# Mutating a minibinder against a Chloroflexota UBP-type domain

The target is a UBP-type domain-containing protein from a Chloroflexota bacterium.

Target sequence: MQATCSHLDQISPDRPVPQDVCPTCVAIGSSWVHLRQCLTCGATNCCDSSPNRHATKHFQESRHPIMQTLEEGEDWAWCFVERLTMEPQDGTFQVVDPFFEAGLWYARQAIDDGGSVPFPAGAATGDGFPLALWESTYRGRHRAGTLDPDQVAELEALPGWTW

Starting binder sequence: MKDSIKNQIFEVIEKDGEPYLKITYERNGKEKVSEFKKPNIVKHGMEELGLKEFSPDMHYFLLLAMRAIKEYEKRKAQ

Predicted structure:
């Protein structure tokens, strides 16, 4: 995983001012939870927790890769192509990987409770964190040569981890 | 129509020596507080907050939760 997204060149610095509604929801008389802005064209669309998920549909139709939240008190962006969460830093976006961090935390607890890596196929925690999927995701990135060196070090620190 | 969750604050607190993840937030103008002792982060996001599994929203929720947990662990190591 890179420290930066490879789609940042598709961000337009001169985007329209975001709207305070989802216009597609308004047009069909529907509701939304949170709003997102496409960072390529500036379109305002509703989030994936909303009934209509217009931001995701906008990505599917336009292939514009990056959206950002419009919610007060939040400051993050998402690349749909690379499935990366990003935060503003120093005039650009820096990648963060909360799925890796959460999985590492859950994996340590599973190992402390008597489990071992590699986790069995389909393994999940009692509250639904997908340990097996998580493990296969990062093993796949390691095989592809795209796993961040810091993430390699964290995984190798898990008791019993081997590639 | 908007049905929003905002101003989320994640922190780890101790109750009788046991760590709890505390989430304070506003939903539709009303302050809400959730506390849980054991790892129920994914369950809480999906069932109480309505987040889709592994959506961008779930990723951001996990970001806030993991930061609070890591900050607590750092304090306990000092």
């Amino acid at each position: 995983m890179q420290a930066t997204c490879s789609h940042l060149d598709q961000i337009s610095p001169d985007r329209p001012v975001p709207q305070d509604v989802c216009p597609t929801c308004v047009a069909i008389g529907s509701s939304w939870v949170h709003l997102r802005q496409c960072l390529t064209c500036g379109a305002t669309n509703c989030c994936d927790s909303s009934p209509n998920r217009h931001a995701t549909k906008h990505f599917q139709e336009s292939r514009h890769p990056i959206m950002q939240t419009l919610e007060e008190g939040e400051d993050w962006a998402w690349c749909f192509v690379e499935r990366l969460t990003m935060e503003p830093q120093d005039g650009t976006f820096q990648v963060v990987d909360p799925f890796f961090e959460a999985g590492l935390w859950y994996a340590r607890q599973a190992i402390d409770d008597g489990g071992s890596v590699p986790f069995p196929a389909g393994a999940a925690t009692g509250d639904g964190f997908p340990l097996a999927l998580w493990e296969s995701t990062y093993r796949g990135r390691h095989r592809a040569g795209t796993l961040d060196p810091d993430q390699v070090a964290e995984l190798e620190a898990l008791p019993g981890w081997t590639w | 129509m908007k049905d929003s969750i905002k101003n989320q604050i994640f922190e780890v607190i101790e109750k009788d020596g046991e760590p709890y993840l505390k989430i304070t937030y506003e939903r539709n103008g009303k302050e809400k507080v959730s506390e849980f002792k054991k790892p129920n982060i994914v369950k809480h996001g999906m069932e109480e907050l309505g987040l889709k599994e592994f959506s961008p929203d779930m990723h951001y929720f996990l970001l806030l939760a993991m930061r609070a947990i890591k900050e607590y662990e750092k304090r306990k190591a000092q």

All structures and binding outcomes here are computed predictions, not measurements.

## Helix 2 and the N-terminal loop

Step 1 makes D57E and L63D in helix 2 of the starting binder, which serves as the template. Binder Asp57 forms a salt bridge with target Arg36 and hydrogen-bonds to Ser49, while Leu63 rests on target Val96 and Pro98. Here's what the pair does to this binder: it leaves predicted affinity about the same. Glu57 gives up Ser49 and sits near the like charge of target Asp48, and Asp63 touches only Pro98. The surviving Arg36 bridge may explain the tolerance. The template stays.

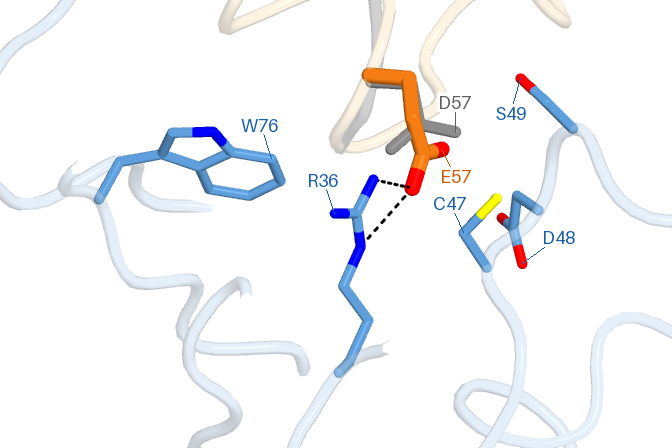
D57E near target Arg36, Asp48 and Ser49, with the old side chain gray, the new one orange and target residues blue. In every panel, a dashed line is a polar contact in that particular model; a bond that most other predictions lack is treated as absent in the text.

Step 2 tries D3F in the N-terminal loop, where binder Asp3 only grazes target Trp32 and Val33. The variant, modelled in complex with the target, is seemingly a weaker binder. Phe3 finds no steady partner, and backbone hydrogen bonds vanish from binder Ile5 to target His34 and from binder Lys43 to target Asp127. The cost may come from a shifted pose, and the mutation is dropped.

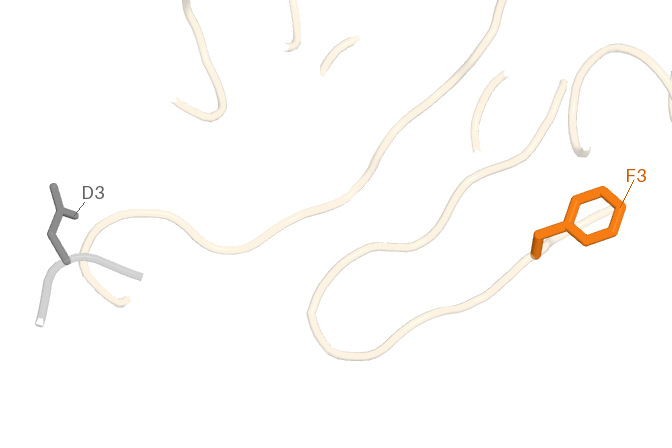
D3F, with the old binder laid onto the new pose and no target residue close enough to draw.

## Around target Trp105 and Trp76

Step 3 combines I41M and Y60R. Binder Ile41, in helix 1, lies against target Trp105 and bonds through its backbone to Asp127; Tyr60, in helix 2, covers target Glu74 and Trp76. Per the model, the pair probably lowers affinity. Met41 adds contact with target Tyr106 and Arg60 forms a salt bridge with Glu74, but binder Lys43 loses its backbone bond to Asp127. The new charge pair may be poor compensation for an aromatic ring beside Trp76, though neither mutation is isolated. The template is unchanged.

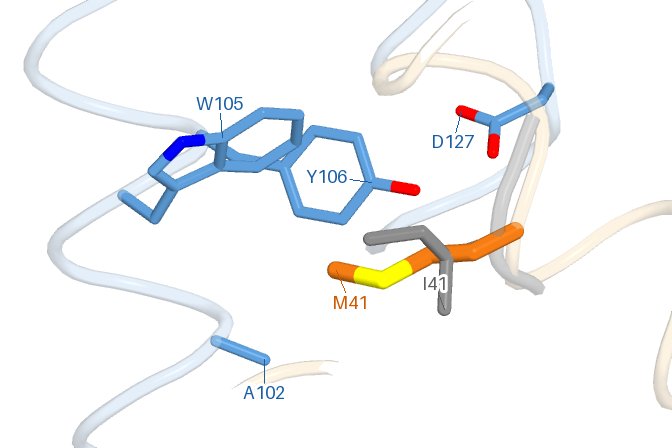
I41M beside target Trp105, Tyr106 and Asp127.

Step 4 makes M66R in helix 2, where binder Met66 lies across target Glu101, Ala102 and Trp105. Here's what it does to this binder: it lowers predicted affinity. Arg66 forms a salt bridge with Glu101 but surrenders the packing, and binder Glu73 loses its hydrogen bond to Trp105. The spot seems to value a nonpolar side chain above a complementary charge, so Met66 stays.

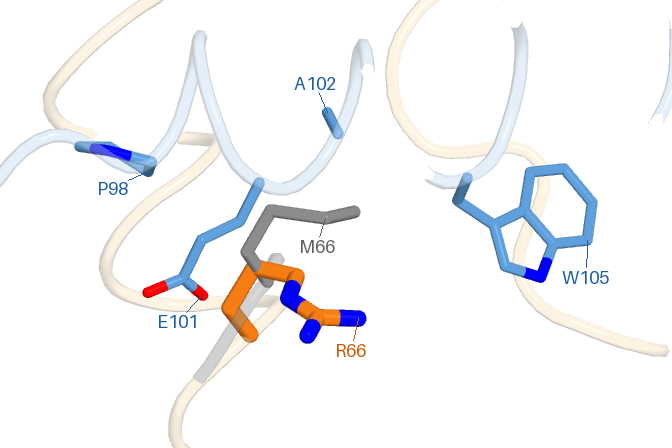
M66R among target Pro98, Glu101, Ala102 and Trp105.

Step 5 pairs H59T with Y60V. Binder His59 sits against target Trp78 and Phe99, next to Tyr60 on target Glu74 and Trp76. The modelled variant is seemingly a much weaker binder and is discarded. Thr59 trades its aromatic neighbours for a hydrogen bond to target Thr85, Val60 reaches only Trp76, and binder Pro56 slips off that ring. Short, beta-branched residues probably cover this aromatic patch poorly, and they also tend to destabilize helices.

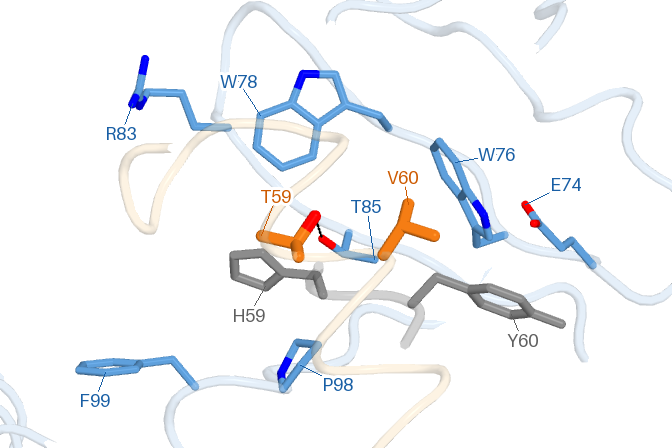
H59T and Y60V near target Trp76, Trp78, Thr85 and Phe99.

Step 6 makes I5E and D57S. Binder Ile5 has a backbone bond to target His34, and Asp57 engages target Arg36 and Ser49. Per the model, the pair probably does little to affinity. Glu5 has no lasting contact, while Ser57 hydrogen-bonds to Arg36. A neutral polar partner may be enough for that arginine. Neither mutation is kept.

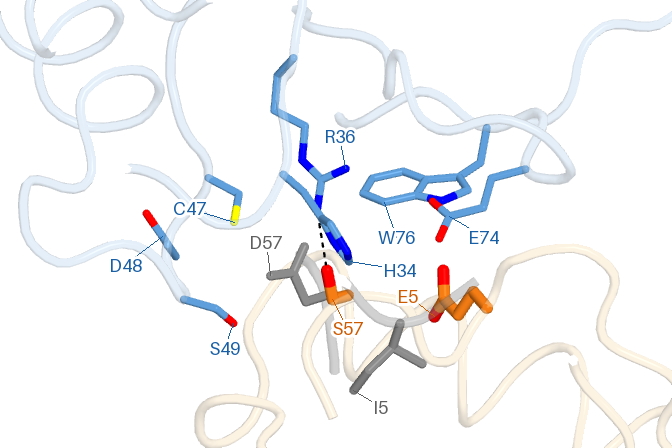
D57S and I5E, with target His34, Arg36 and Ser49.

## Helix 1 and its flanking loops

Step 7 combines P39K and I41M. Binder Pro39, in the loop before helix 1, leans on target Trp105 and Tyr106, and Ile41 contacts target Trp105 and Asp127. Here's what the pair does to this binder: it raises predicted affinity, and the variant becomes the template. Lys39 only brushes the target, while Met41 keeps the old contacts and adds Tyr106. Further along, binder Leu49 gains a backbone bond to target Ser49, and binder Leu51 meets target Asp48. The whole segment may seat better, but I41M also appeared in step 3, and neither mutation can take the credit alone.

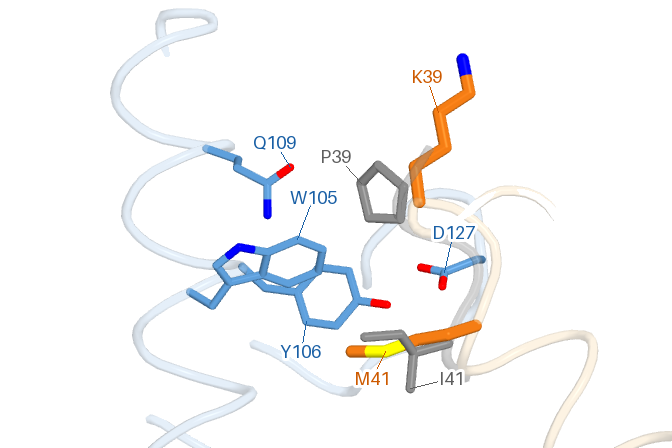
I41M and P39K beside target Trp105, Tyr106 and Asp127.

Step 8 tries M46I and K52I. Binder Met46, in helix 1, has no stable target contact, and Lys52, in the following loop, skims target Arg53. The modelled variant is seemingly no different as a binder. Ile46 stays clear of the target, and Ile52 just reaches target Asp48 and Ser49. The recent Leu49 and Leu51 contacts disappear, perhaps offset by a backbone bond from binder Phe54 to target Arg83. Both mutated positions look peripheral, and the template stands.

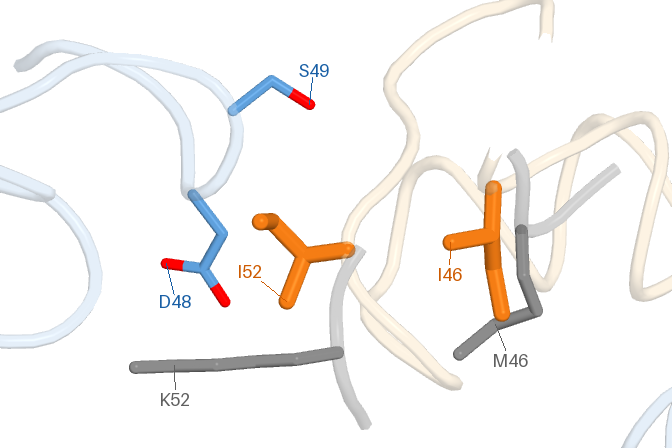
K52I and M46I with target Asp48 and Ser49, the old binder laid onto the new pose.

## Along helix 2

Step 9 makes M66L, replacing the binder methionine that spans target Glu101, Ala102 and Trp105. Per the model, this probably boosts affinity, and Leu66 joins the template. It keeps Glu101 and Ala102 and exchanges Trp105 for target Pro98. Binder Met41, Ile69 and Glu73 also leave Trp105, while Lys39 settles onto it. Unlike arginine, leucine preserves the nonpolar contact at Ala102, and its compact shape may fit there better than methionine.

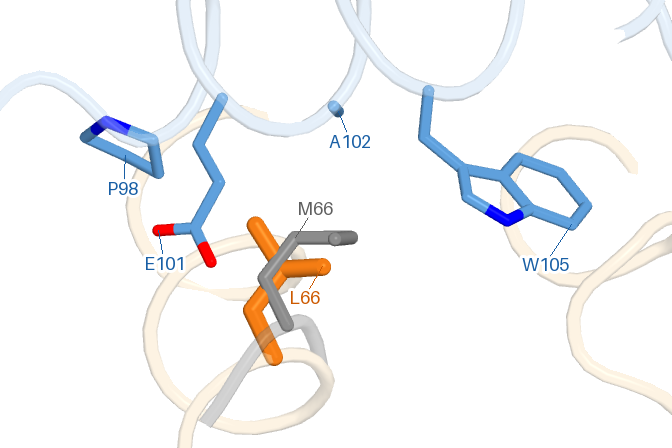
M66L among target Pro98, Glu101, Ala102 and Trp105.

Step 10 combines D3F and L63I. In this template, binder Asp3 bonds backbone to backbone with target Trp32, and Leu63 rests on target Val96 and Pro98. Here's what the pair does to this binder: it sharply lowers predicted affinity. Phe3 makes a backbone bond to target His34, while binder Ile5 loses both His34 and Val33. Ile63 keeps its neighbours and adds target Thr85. Step 2 makes D3F a suspect, though beta-branching at position 63 could contribute. Both are dropped.

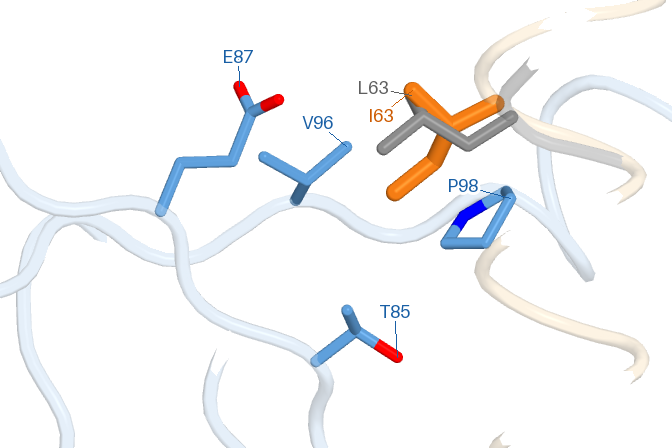
L63I near target Thr85, Val96 and Pro98.

Step 11 makes P56A and D57P at the start of helix 2. Binder Pro56 nestles against target Met67, Trp76 and Trp78, and Asp57 bonds to target Arg36, Asp48 and Ser49. The modelled variant is seemingly a weaker binder, so the template holds. Ala56 no longer reaches Met67, and Pro57 hardly meets Arg36. Glutamate and serine both kept a polar link to that arginine, so its loss is a plausible cause, alongside thinner packing at position 56.

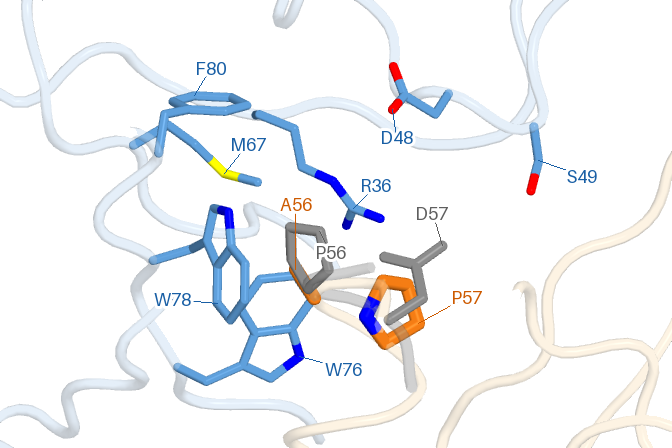
P56A and D57P near target Arg36, Met67, Trp76 and Trp78.

Step 12 tries P56N, changing only the binder proline that touches target Met67, Trp76 and Trp78. Per the model, this probably lowers affinity. Asn56 touches the same residues, but backbone bonds are lost from binder Met41 to target Asp127 and from binder Leu49 to target Ser49. A polar amide likely suits this greasy pocket less than a rigid, nonpolar ring does. Pro56 stays.

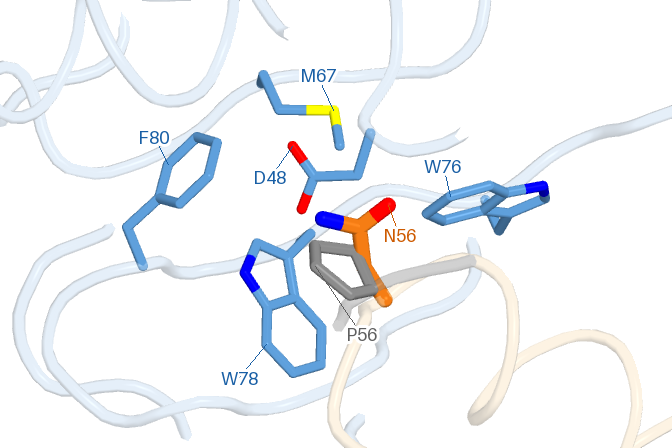
P56N against target Met67, Trp76 and Trp78.

## The N-terminus and the surfaces near target Asp127 and Phe99

Step 13 pairs M1F with K43R. Binder Met1 shares a backbone bond with target Trp32, and Lys43, in helix 1, both touches target Asp127 and bonds to its backbone. Here's what the pair does to this binder: it leaves predicted affinity essentially unchanged. Phe1 adds contacts with target Ser30 and Ser31, and Arg43 behaves like the lysine. Bonds between backbones can survive a side-chain swap, which may explain the tolerance. Neither mutation is adopted.

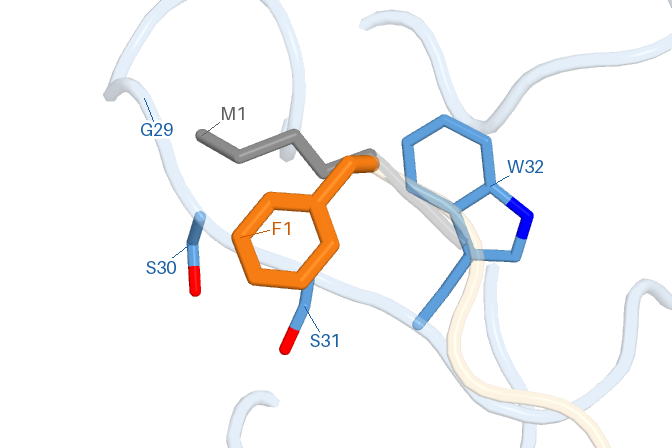
M1F beside target Ser30, Ser31 and Trp32.

Step 14 makes K38N and K43F. Binder Lys38, in the loop before helix 1, lies on target Trp105, and Lys43 holds target Asp127. The modelled variant is seemingly a far weaker binder and is set aside. Asn38 loses touch with the target, and binder Lys39 also leaves Trp105. Phe43 spreads over target Asp127 through Pro130 and bonds to Tyr106, but the backbone pairing with Asp127 is gone. The ring may displace this segment, although K38N could share the blame.

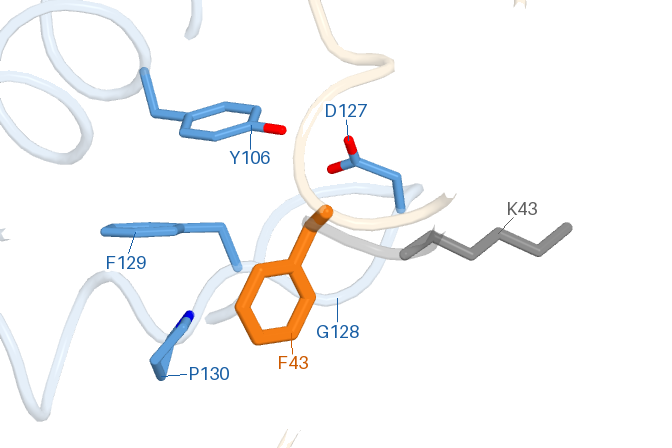
K43F with target Tyr106 and Asp127 through Pro130, the old binder laid onto the new pose.

Step 15 tries L49I in helix 1, where binder Leu49 has a backbone bond to target Ser49. Per the model, this probably lowers affinity. Ile49 makes no persistent contact, and the binder's N-terminal loop loses contacts with target Trp32 and Val33. Branching near the backbone may distort the helix, but step 8 lost the same Ser49 bond harmlessly, so the contacts do not fully explain the result. Leu49 stays.

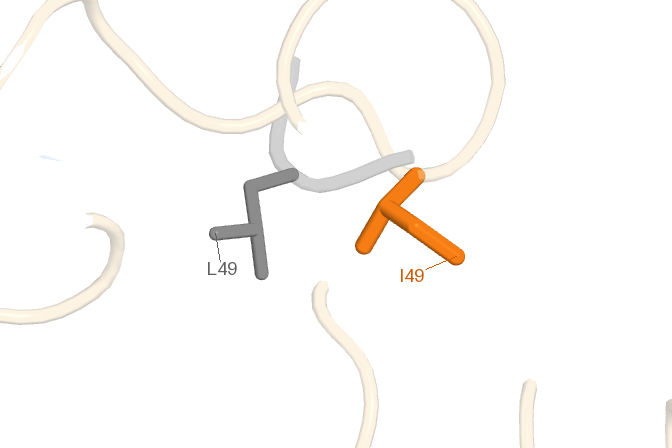
L49I, with the old binder laid onto the new pose and no target residue near enough to show.

Step 16 makes F54E in the loop before helix 2, where binder Phe54 sits against target Phe99, Phe129 and Pro130. Here's what it does to this binder: it lowers predicted affinity. Glu54 leaves that cluster, forming a salt bridge and a backbone bond with target Arg83 and touching Leu133. As in step 4, a charge pair seems unable to repay lost hydrophobic packing. Phe54 stays.

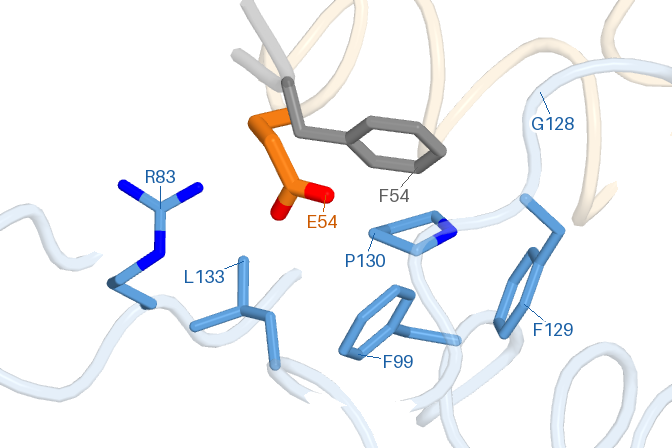
F54E among target Arg83, Phe99, Phe129 and Pro130.

Step 17 combines K38P and H59A. Binder Lys38 touches target Trp105, and His59 touches target Trp78 and Phe99. The modelled variant is seemingly about as strong a binder as the template, which is retained. Pro38 stays on Trp105, and Ala59 keeps both aromatic partners while adding target Pro98. Set against step 5, this suggests that position 59 can be small provided it stays packed on those rings.

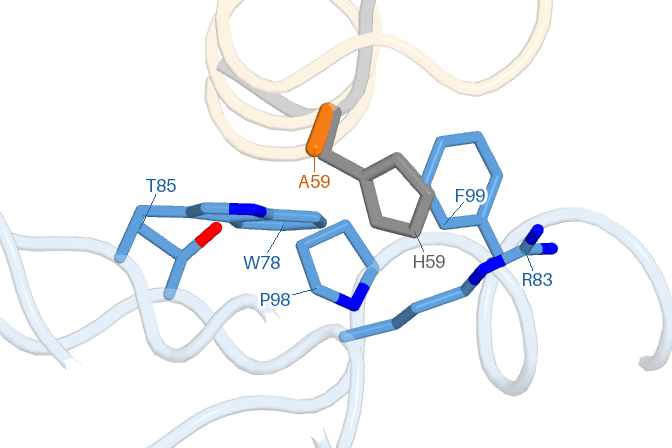
H59A near target Trp78, Pro98 and Phe99.

## The interface as a whole

The best design is the template from step 9, carrying P39K, I41M and M66L. It is predicted to bind far better than the starting design, and its interface is modelled with confidence.

Final binder sequence: MKDSIKNQIFEVIEKDGEPYLKITYERNGKEKVSEFKKKNMVKHGMEELGLKEFSPDMHYFLLLALRAIKEYEKRKAQ

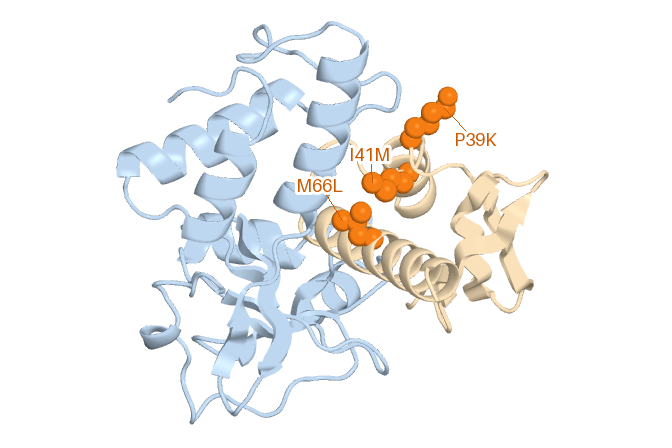
The final complex, with the target pale blue, the binder pale orange and side chains that differ from the start as orange spheres.

The predictions favor a binder that covers the target's hydrophobic patches: Phe54 on target Phe99, Phe129 and Pro130, Pro56 on target Met67, Trp76 and Trp78, and Leu66 on target Pro98 and Ala102. Binder Tyr60 is best left on target Trp76, while histidine or alanine can serve at 59. Position 57 appears to need a polar partner for target Arg36. Around helix 1, the predictions favor Lys39 together with Met41, and lysine or arginine at 43 with its backbone paired to target Asp127.

They argue against trading nonpolar packing for salt bridges at binder positions 54 and 66, and against asparagine at 56, phenylalanine at 3 and isoleucine at 49. Threonine at 59 with valine at 60, proline at 57 and phenylalanine at 43 also look risky, though each was tried only as part of a double mutation.